Biochemist: The target is thymidylate kinase from Hyphomicrobiales.

Target sequence: MTDRVIALDGHDGAGKTTLARLLADSVGAQYLRPFGNSHGAALMLAYNSGDSEGVLNAGLRGIAEALDRAAGRPVVLDRGWLTIATLVPADFFRARWRLWTPTALLWCDLPTTLQRLAQRKDEKPEATAWHEDFLVRYKDRRLLCEGPTIRTDMNDLNHCLDKLRSYFGEIGRGS

Starting minibinder sequence: SEKLQVMRFFIRDIAEDYADFLREKGVEVELSDPENATESDFAKLDEAIDKNPELAEDYLESLQ

A model of the two together, with the target as the first chain:
């Protein structure tokens, strides 16, 4: 049996959780959240403090523990290192990050992001600037990512899932 | 506020921790799956931030 890890990453509204759960079910993999609970709190505290080293440390611990919990079985991670790359300066991340996983970026444009998020909560002007900033960060940081970018604003759910299944198959053959 | 927007960005990651904080403060909050929070759970917690922003700020202070 070949160990397979894929992270699905992207900004809010891109469809990460929906597609990660569907992919895990489809291929018989586990679904794990590396930054859940105490790892997420540590990550948020470091980010709010401007502590780039702390962000990397919290990210590393979260991903490493998720991989340990997977215990070599197939796993789909809901977020991974690409999220961490958006939370610190790009050069800081490139110089220091060492724990890579195969990663697919789920991406949609700003109008789609705002439309999807407005259905779940009130939008404020500062929230729009926040979303625009993170979309720009993901667009820049995806240059570090060898996996696909999946346009969830241009493809239906089944098409996105088909592309993810194909990529997951590639990962298994390359190990 | 900016701090609360950051909290919303991380809400999926801190959901269980924040729910525990709310319960400790006497606010009833029930996650549908204690091991795997759902989109509905995240929406409930996001609404809780809106309804009581002072409590959300207390949570952020507690992390320092």
């Amino acid at each position: 049996m070949t160990d397979r890890v894929i992270a699905l990453d992207g900004h809010d509204g891109a469809g990460k959780t929906t597609l990660a759960r569907l992919l895990a079910d489809s291929v018989g993999a586990q679904y794990l959240r590396p930054f859940g609970n105490s790892h997420g709190a540590a990550l948020m505290l470091a980010y709010n403090s401007g502590d780039s080293e702390g962000v990397l440390n919290a990210g590393l611990r979260g991903i490493a523990e998720a991989l340990d919990r997977a215990a070599g079985r197939p796993v789909v991670l809901d977020r991974g290192w690409l999220t961490i790359a958006t939370l610190v300066p790009a050069d800081f991340f490139r110089a220091r990050w060492r724990l890579w996983t195969p990663t697919a970026l789920l991406w949609c444009d700003l109008p789609t992001t705002l439309q999807r998020l407005a259905q779940r909560k009130d939008e404020k002007p500062e929230a729009t600037a926040w979303h625009e900033d993170f979309l720009v960060r993901y667009k820049d940081r995806r240059l570090l990512c060898e996996g696909p970018t999946i346009r969830t604003d241009m493809n239906d759910l089944n098409h996105c899932l088909d592309k993810l299944r194909s990529y997951f198959g590639e990962i298994g053959r390359g190990s | 506020s900016e701090k609360l927007q950051v909290m919303r960005f991380f809400i999926r990651d801190i959901a269980e921790d924040y729910a525990d904080f709310l319960r400790e403060k006497g606010v009833e909050v029930e996650l549908s799956d204690p091991e795997n929070a759902t989109e509905s759970d995240f929406a409930k917690l996001d609404e809780a931030i809106d309804k009581n922003p002072e409590l959300a700020e207390d949570y952020l202070e507690s992390l320092q």

All structures and outcomes here are computed predictions, and no binding has been measured. What does the binder substitution E39->D do in the first round?

Structural biologist: It is predicted to be tolerated, with no real change, so the starting design remains the incumbent. In helix 2, the glutamate grazes target T17, whereas the shorter aspartate rests against target R120. Binder D46 gains a salt bridge to target K121, while binder A37 loses a backbone hydrogen bond to target R21. These shifts may cancel out.

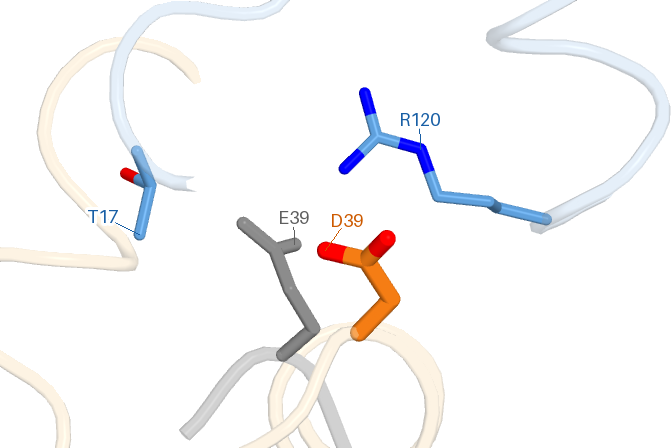
Binder E39->D near target T17 and R120, with the old side chain gray, the new one orange and target residues blue. The close-ups each come from a single predicted structure, whose polar contacts are dashed; only those that persist from model to model count as bonds in the text.

Biochemist: What about F42->E, in the same helix?

Structural biologist: That is predicted to be advantageous, and it becomes the incumbent. The phenylalanine has no consistent partner on the target, but the glutamate forms a salt bridge with target K121. Pairing with this lysine probably outweighs the like charge of nearby target D12.

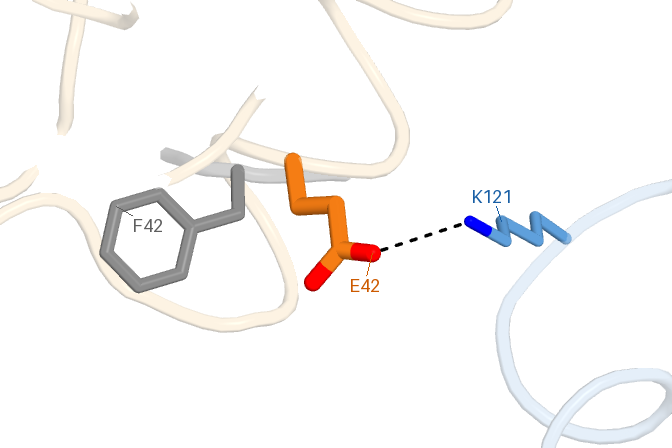
Binder F42->E beside target K121.

Biochemist: How does L63->F fare in helix 3?

Structural biologist: It is predicted to be damaging, so leucine stays. Leucine lies against target A41 and L45, while phenylalanine keeps only L45. The rigid ring may fit this helical surface less well than a branched side chain.

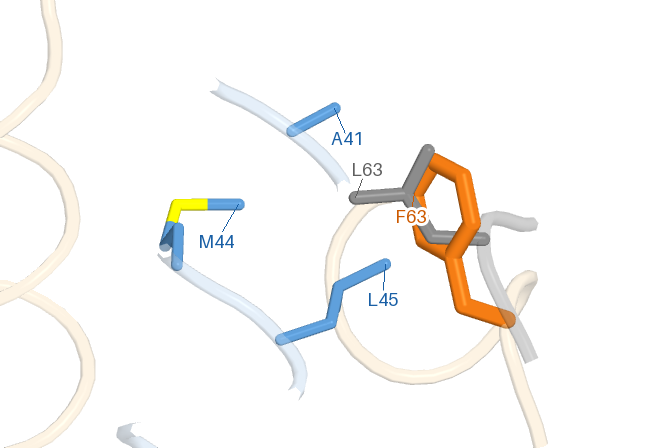
Binder L63->F with target A41, M44 and L45.

Biochemist: And D13->E, in helix 1?

Structural biologist: The prediction is neutral, leaving the incumbent as it is. Both acids touch target F35 and make a backbone-to-backbone hydrogen bond with target N37. The longer glutamate adds a salt bridge to target R79, but binder E16 loses its own to target R33, perhaps offsetting the gain.

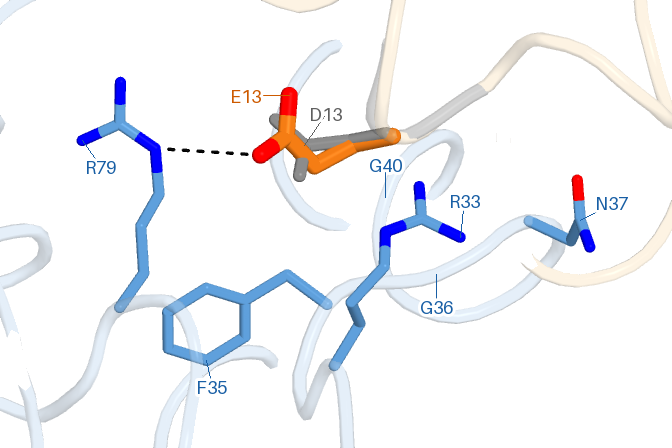
Binder D13->E among target R33, F35, N37 and R79.

Biochemist: What happens next door with R12->P?

Structural biologist: Proline is predicted to be damaging and is not kept. The backbone hydrogen bond to target R33 survives, but the arginine's hydrogen bonds to target T17 and Y31 disappear, as does its salt bridge to target D78. Proline also lacks an amide hydrogen and may distort helix 1.

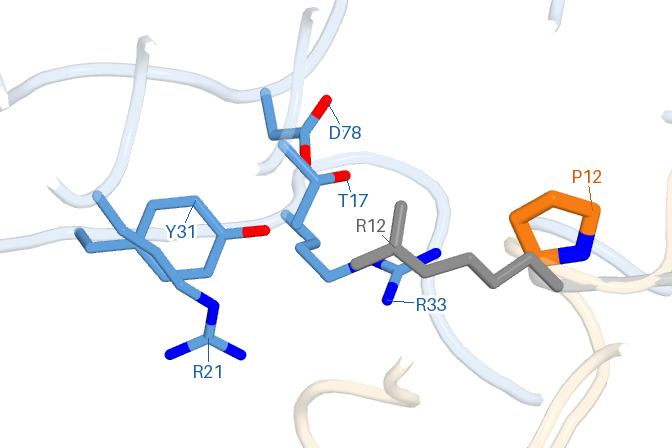
Binder R12->P with target T17, Y31, R33 and D78.

Biochemist: The next round is V6->M, near the start of that helix.

Structural biologist: It is predicted to be strongly advantageous, and joins E42 in the incumbent. Valine contacts target Y47, N48 and W130; methionine keeps Y47 and reaches target L87 and F134 instead. Its longer, flexible side chain seems to fill this hydrophobic patch better. Binder F9 also settles against target R79 and gains a backbone hydrogen bond to it.

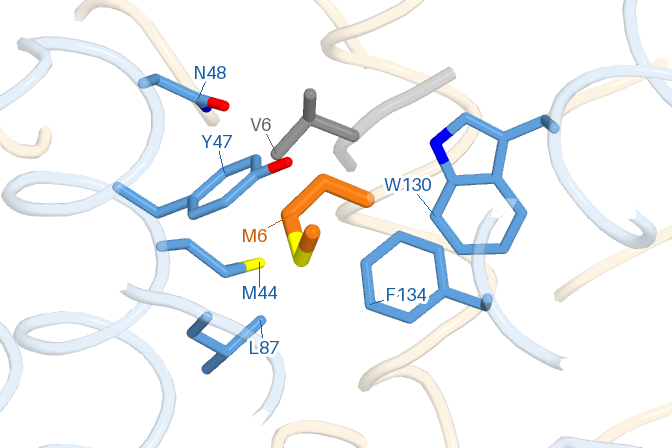
Binder V6->M among target Y47, N48, L87, W130 and F134.

Biochemist: What does R8->L do, also in helix 1?

Structural biologist: The predicted effect is severely damaging, so arginine stays. It only brushes target D12 and K121, yet with leucine the binder can no longer be placed reliably on the target. Such light contacts do not explain so large an effect.

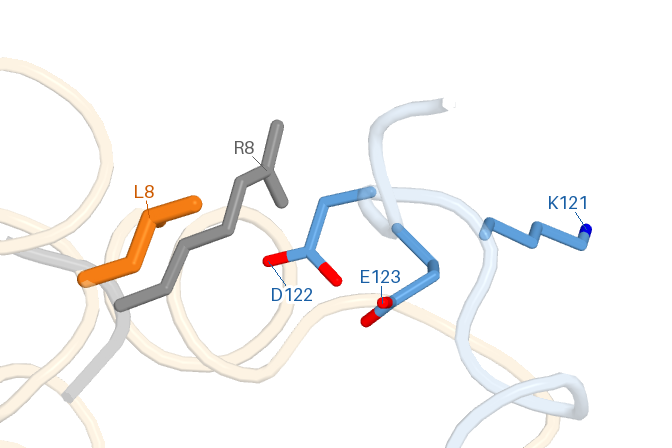
Binder R8->L near target K121, D122 and E123.

Biochemist: Back at binder position 12, how about R12->G?

Structural biologist: Glycine is predicted to be advantageous and is carried forward. In the incumbent, the arginine hydrogen-bonds to target T17 but sits close to the positive charges of target R33 and R120. Glycine only skims R33, which now forms a salt bridge with binder D13. Removing bulk and repulsion plausibly helps, provided the replacement does not strain the helix as proline may.

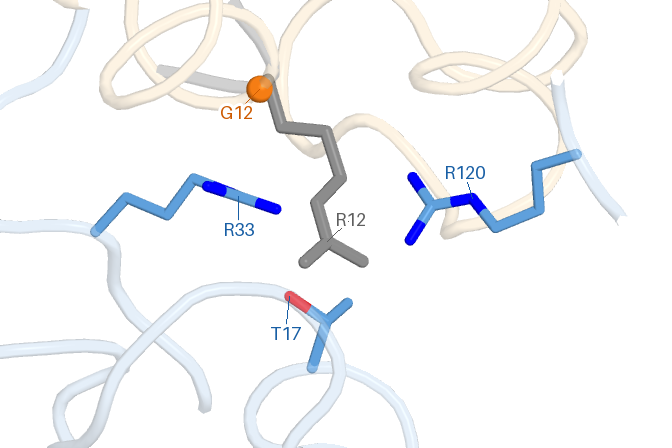
Binder R12->G with target T17, R33 and R120.

Biochemist: And G12->N at the same spot?

Structural biologist: This one is predicted to be severely damaging, and glycine is retained. Asparagine makes only glancing contact with target T17 and R33. Meanwhile, in the binder's loop, D33 loses its salt bridge to target R21, and N36 loses its contacts with target R21 and Y31. The harm may come from displacing that loop.

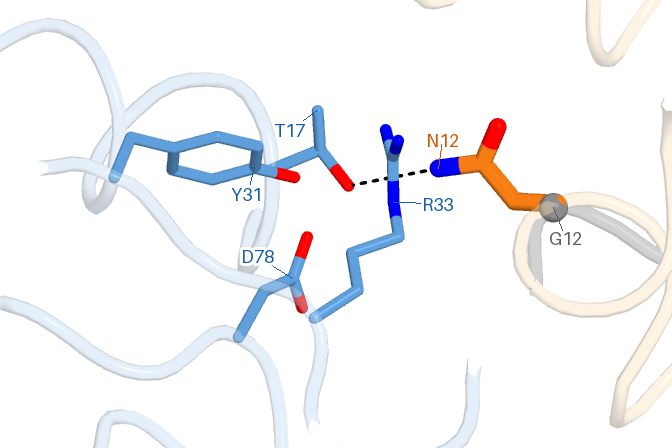
Binder G12->N near target T17, Y31, R33 and D78.

Biochemist: Further along helix 1, what comes of D17->S?

Structural biologist: It comes out as damaging in the prediction and is dropped. Either residue makes a backbone hydrogen bond to target N37, but only aspartate also nestles against it. Serine may be too small to cover that part of the target loop.

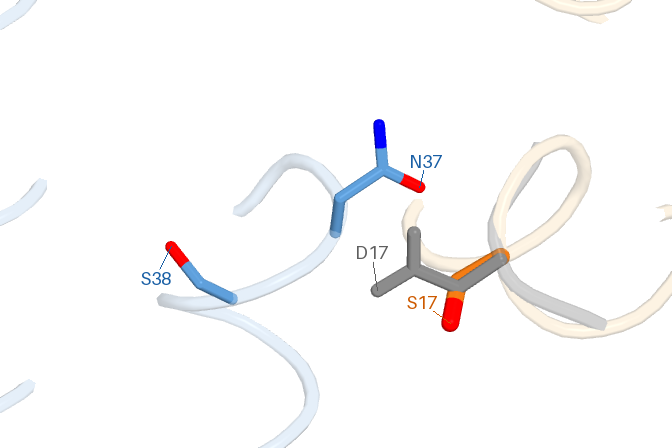
Binder D17->S beside target N37 and S38.

Biochemist: How does M6->Y compare with the incumbent?

Structural biologist: Tyrosine is predicted to be highly damaging, so methionine remains. In the incumbent, methionine now sits among target M44, Y47 and W130; with tyrosine, no dependable arrangement of the complex emerges. Taken with valine, this suggests that the site favors reach and flexibility but cannot accommodate a broad ring with a polar tip.

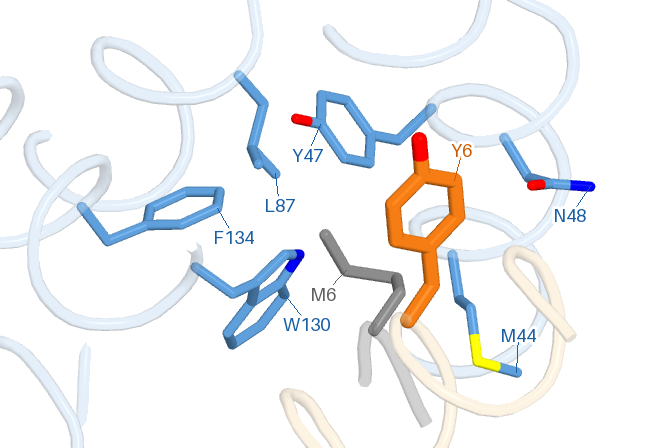
Binder M6->Y among target M44, Y47, L87, W130 and F134.

Biochemist: What about D33->L in the binder's loop?

Structural biologist: That substitution is predicted to be damaging and is set aside. The aspartate forms a salt bridge with target R21, which leucine hardly reaches. Losing the charge pair is the likely cost, since a hydrocarbon side chain cannot replace it.

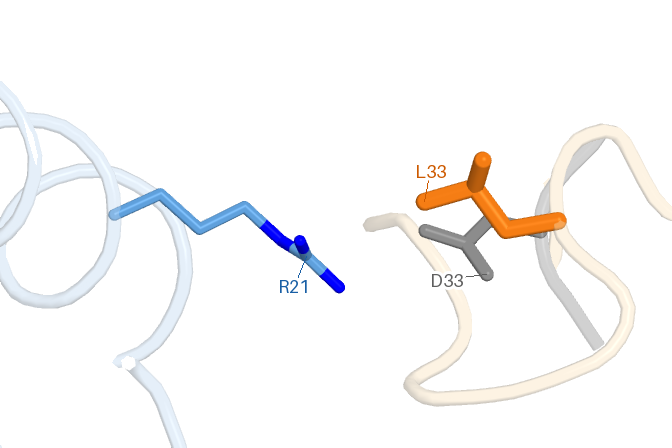
Binder D33->L beside target R21.

Biochemist: And Y59->R, in helix 3?

Structural biologist: It too is predicted to be damaging, and the incumbent stands. Tyrosine lightly touches target A41 and M44, while arginine finds no lasting partner. Neighboring binder L60 also loses contact with target M44, so the tyrosine may help hold helix 3 against that nonpolar surface.

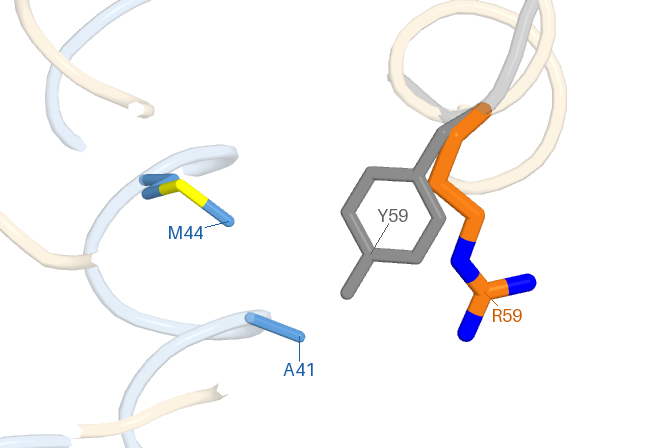
Binder Y59->R near target A41 and M44.

Biochemist: What does an acid do at binder position 12, with G12->D?

Structural biologist: The predicted result is damaging, so glycine stays. The new aspartate hydrogen-bonds to target T17 and forms a salt bridge with target R33, but binder D13 and E42 lose their bridges to that arginine. It also lies near the negative charge of target D78. It appears to compete for a partner that is already well served.

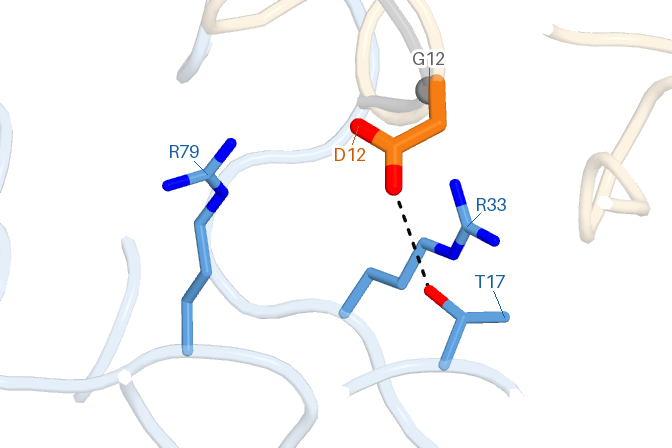
Binder G12->D with target T17, R33 and R79.

Biochemist: How does A43->T turn out in helix 2?

Structural biologist: Threonine is predicted to be damaging and is not adopted. Alanine makes no persistent target contact, and threonine merely grazes target R120. The contacts offer little explanation, though a beta-branched residue is generally less comfortable in a helix.

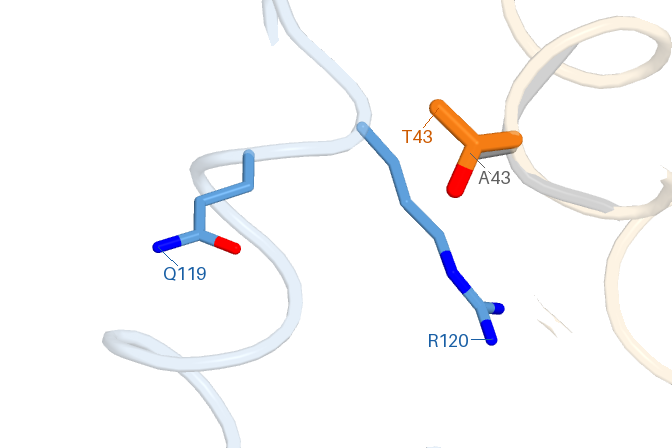
Binder A43->T near target Q119 and R120.

Biochemist: What follows from F9->D in helix 1?

Structural biologist: It is predicted to be tolerated, about level with the incumbent, which keeps phenylalanine. The ring contacts target H11, R79, T83 and F134. Aspartate gives up that packing and approaches the like charge of target D12, but it preserves the backbone hydrogen bond to R79 and both touches and hydrogen-bonds to target W130. The new polar contact may compensate for the lost packing.

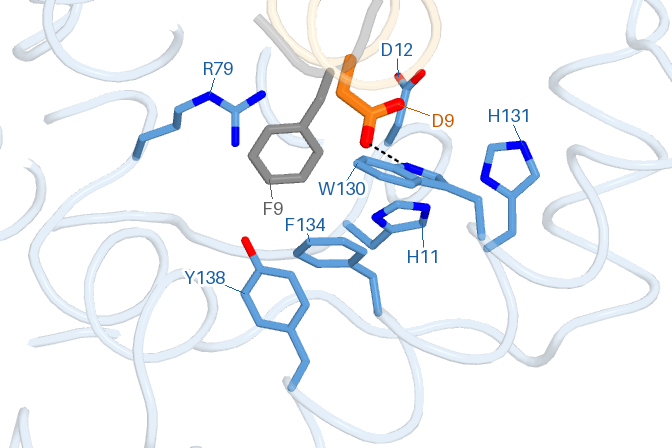
Binder F9->D among target H11, D12, R79, W130 and F134.

Biochemist: And G12->W?

Structural biologist: Tryptophan is predicted to be damaging, leaving glycine in place. It leans on target T17 and R33 and hydrogen-bonds to target Y31, making far more contact than glycine does. However, binder D13 loses its salt bridge to target R33, and binder D33 its bridge to target R21. The bulky ring probably disrupts more than it adds.

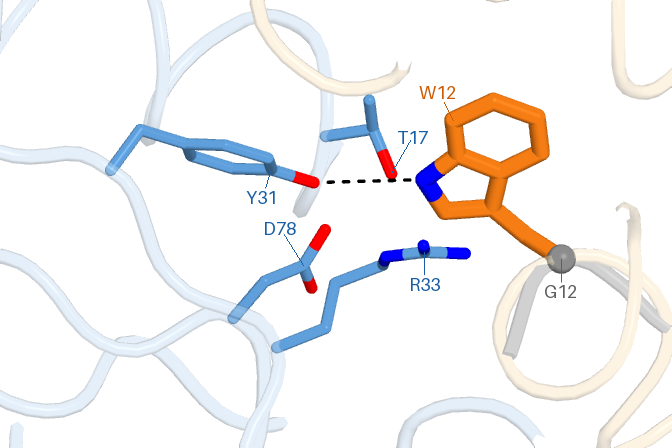
Binder G12->W with target T17, Y31, R33 and D78.

Biochemist: What does A43->F do in helix 2?

Structural biologist: It is predicted to be tolerated without any clear gain, so alanine is kept. The ring just brushes target R116, where alanine has no steady contact. Since phenylalanine is accepted, size alone is unlikely to explain the threonine result.

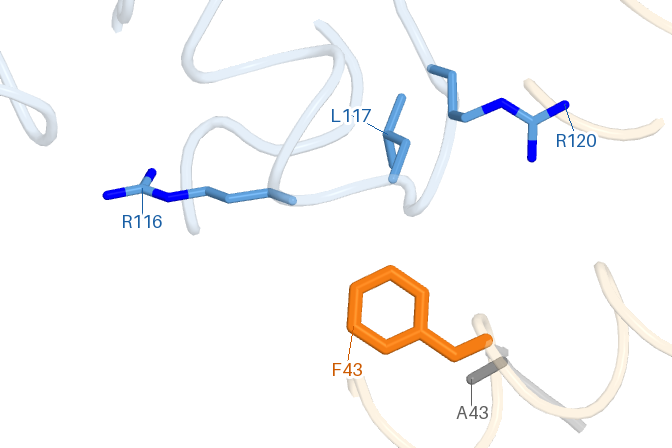
Binder A43->F near target R116, L117 and R120.

Biochemist: Which design comes out best overall?

Structural biologist: The incumbent carrying F42->E, V6->M and R12->G. It is predicted to be far better than the start, and its interface is modelled with confidence.

Final sequence: SEKLQMMRFFIGDIAEDYADFLREKGVEVELSDPENATESDEAKLDEAIDKNPELAEDYLESLQ

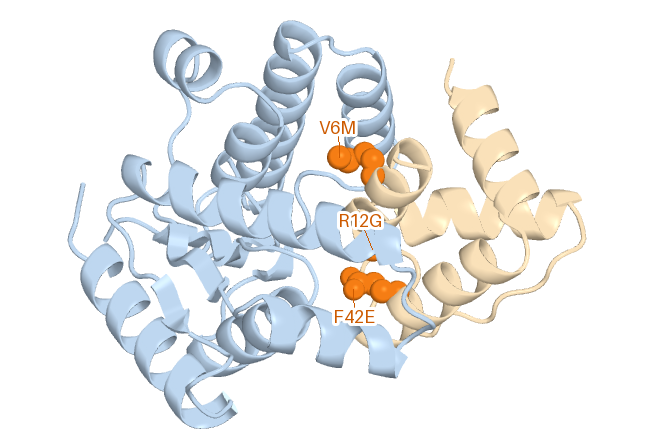
The whole final complex, with the target pale blue, the binder pale orange and side chains that differ from the start as orange spheres.

Biochemist: So what does this target want from a binder?

Structural biologist: The predictions favor a hydrophobic face on helix 1, with acidic residues alongside. Binder M6, M7, F10 and I14 cover the patch around target M44, Y47, L87 and W130, and position 6 does best with flexible methionine, ahead of valine or tyrosine. Position 9 accepts phenylalanine or aspartate, both keeping a backbone hydrogen bond to target R79. In helix 3, binder L60 and L63 extend the nonpolar contact over target M44 and A41, apparently supported by binder Y59.

The acids mostly meet the target's basic residues. Binder D13 pairs with target R33 and R79, binder D33 with target R21, binder E42 with target R33 and R120, and binder D46 with target R120 and K121. Either acid serves at binder positions 13 and 39, while position 17 favors aspartate over serine against target N37.

At binder position 12, the predictions favor glycine, even over residues that make more contacts, probably because it leaves the neighboring interactions intact. They argue against proline there, aromatic rings at 6 or 63, threonine at 43, arginine at 59, and leucine in place of binder R8 or D33.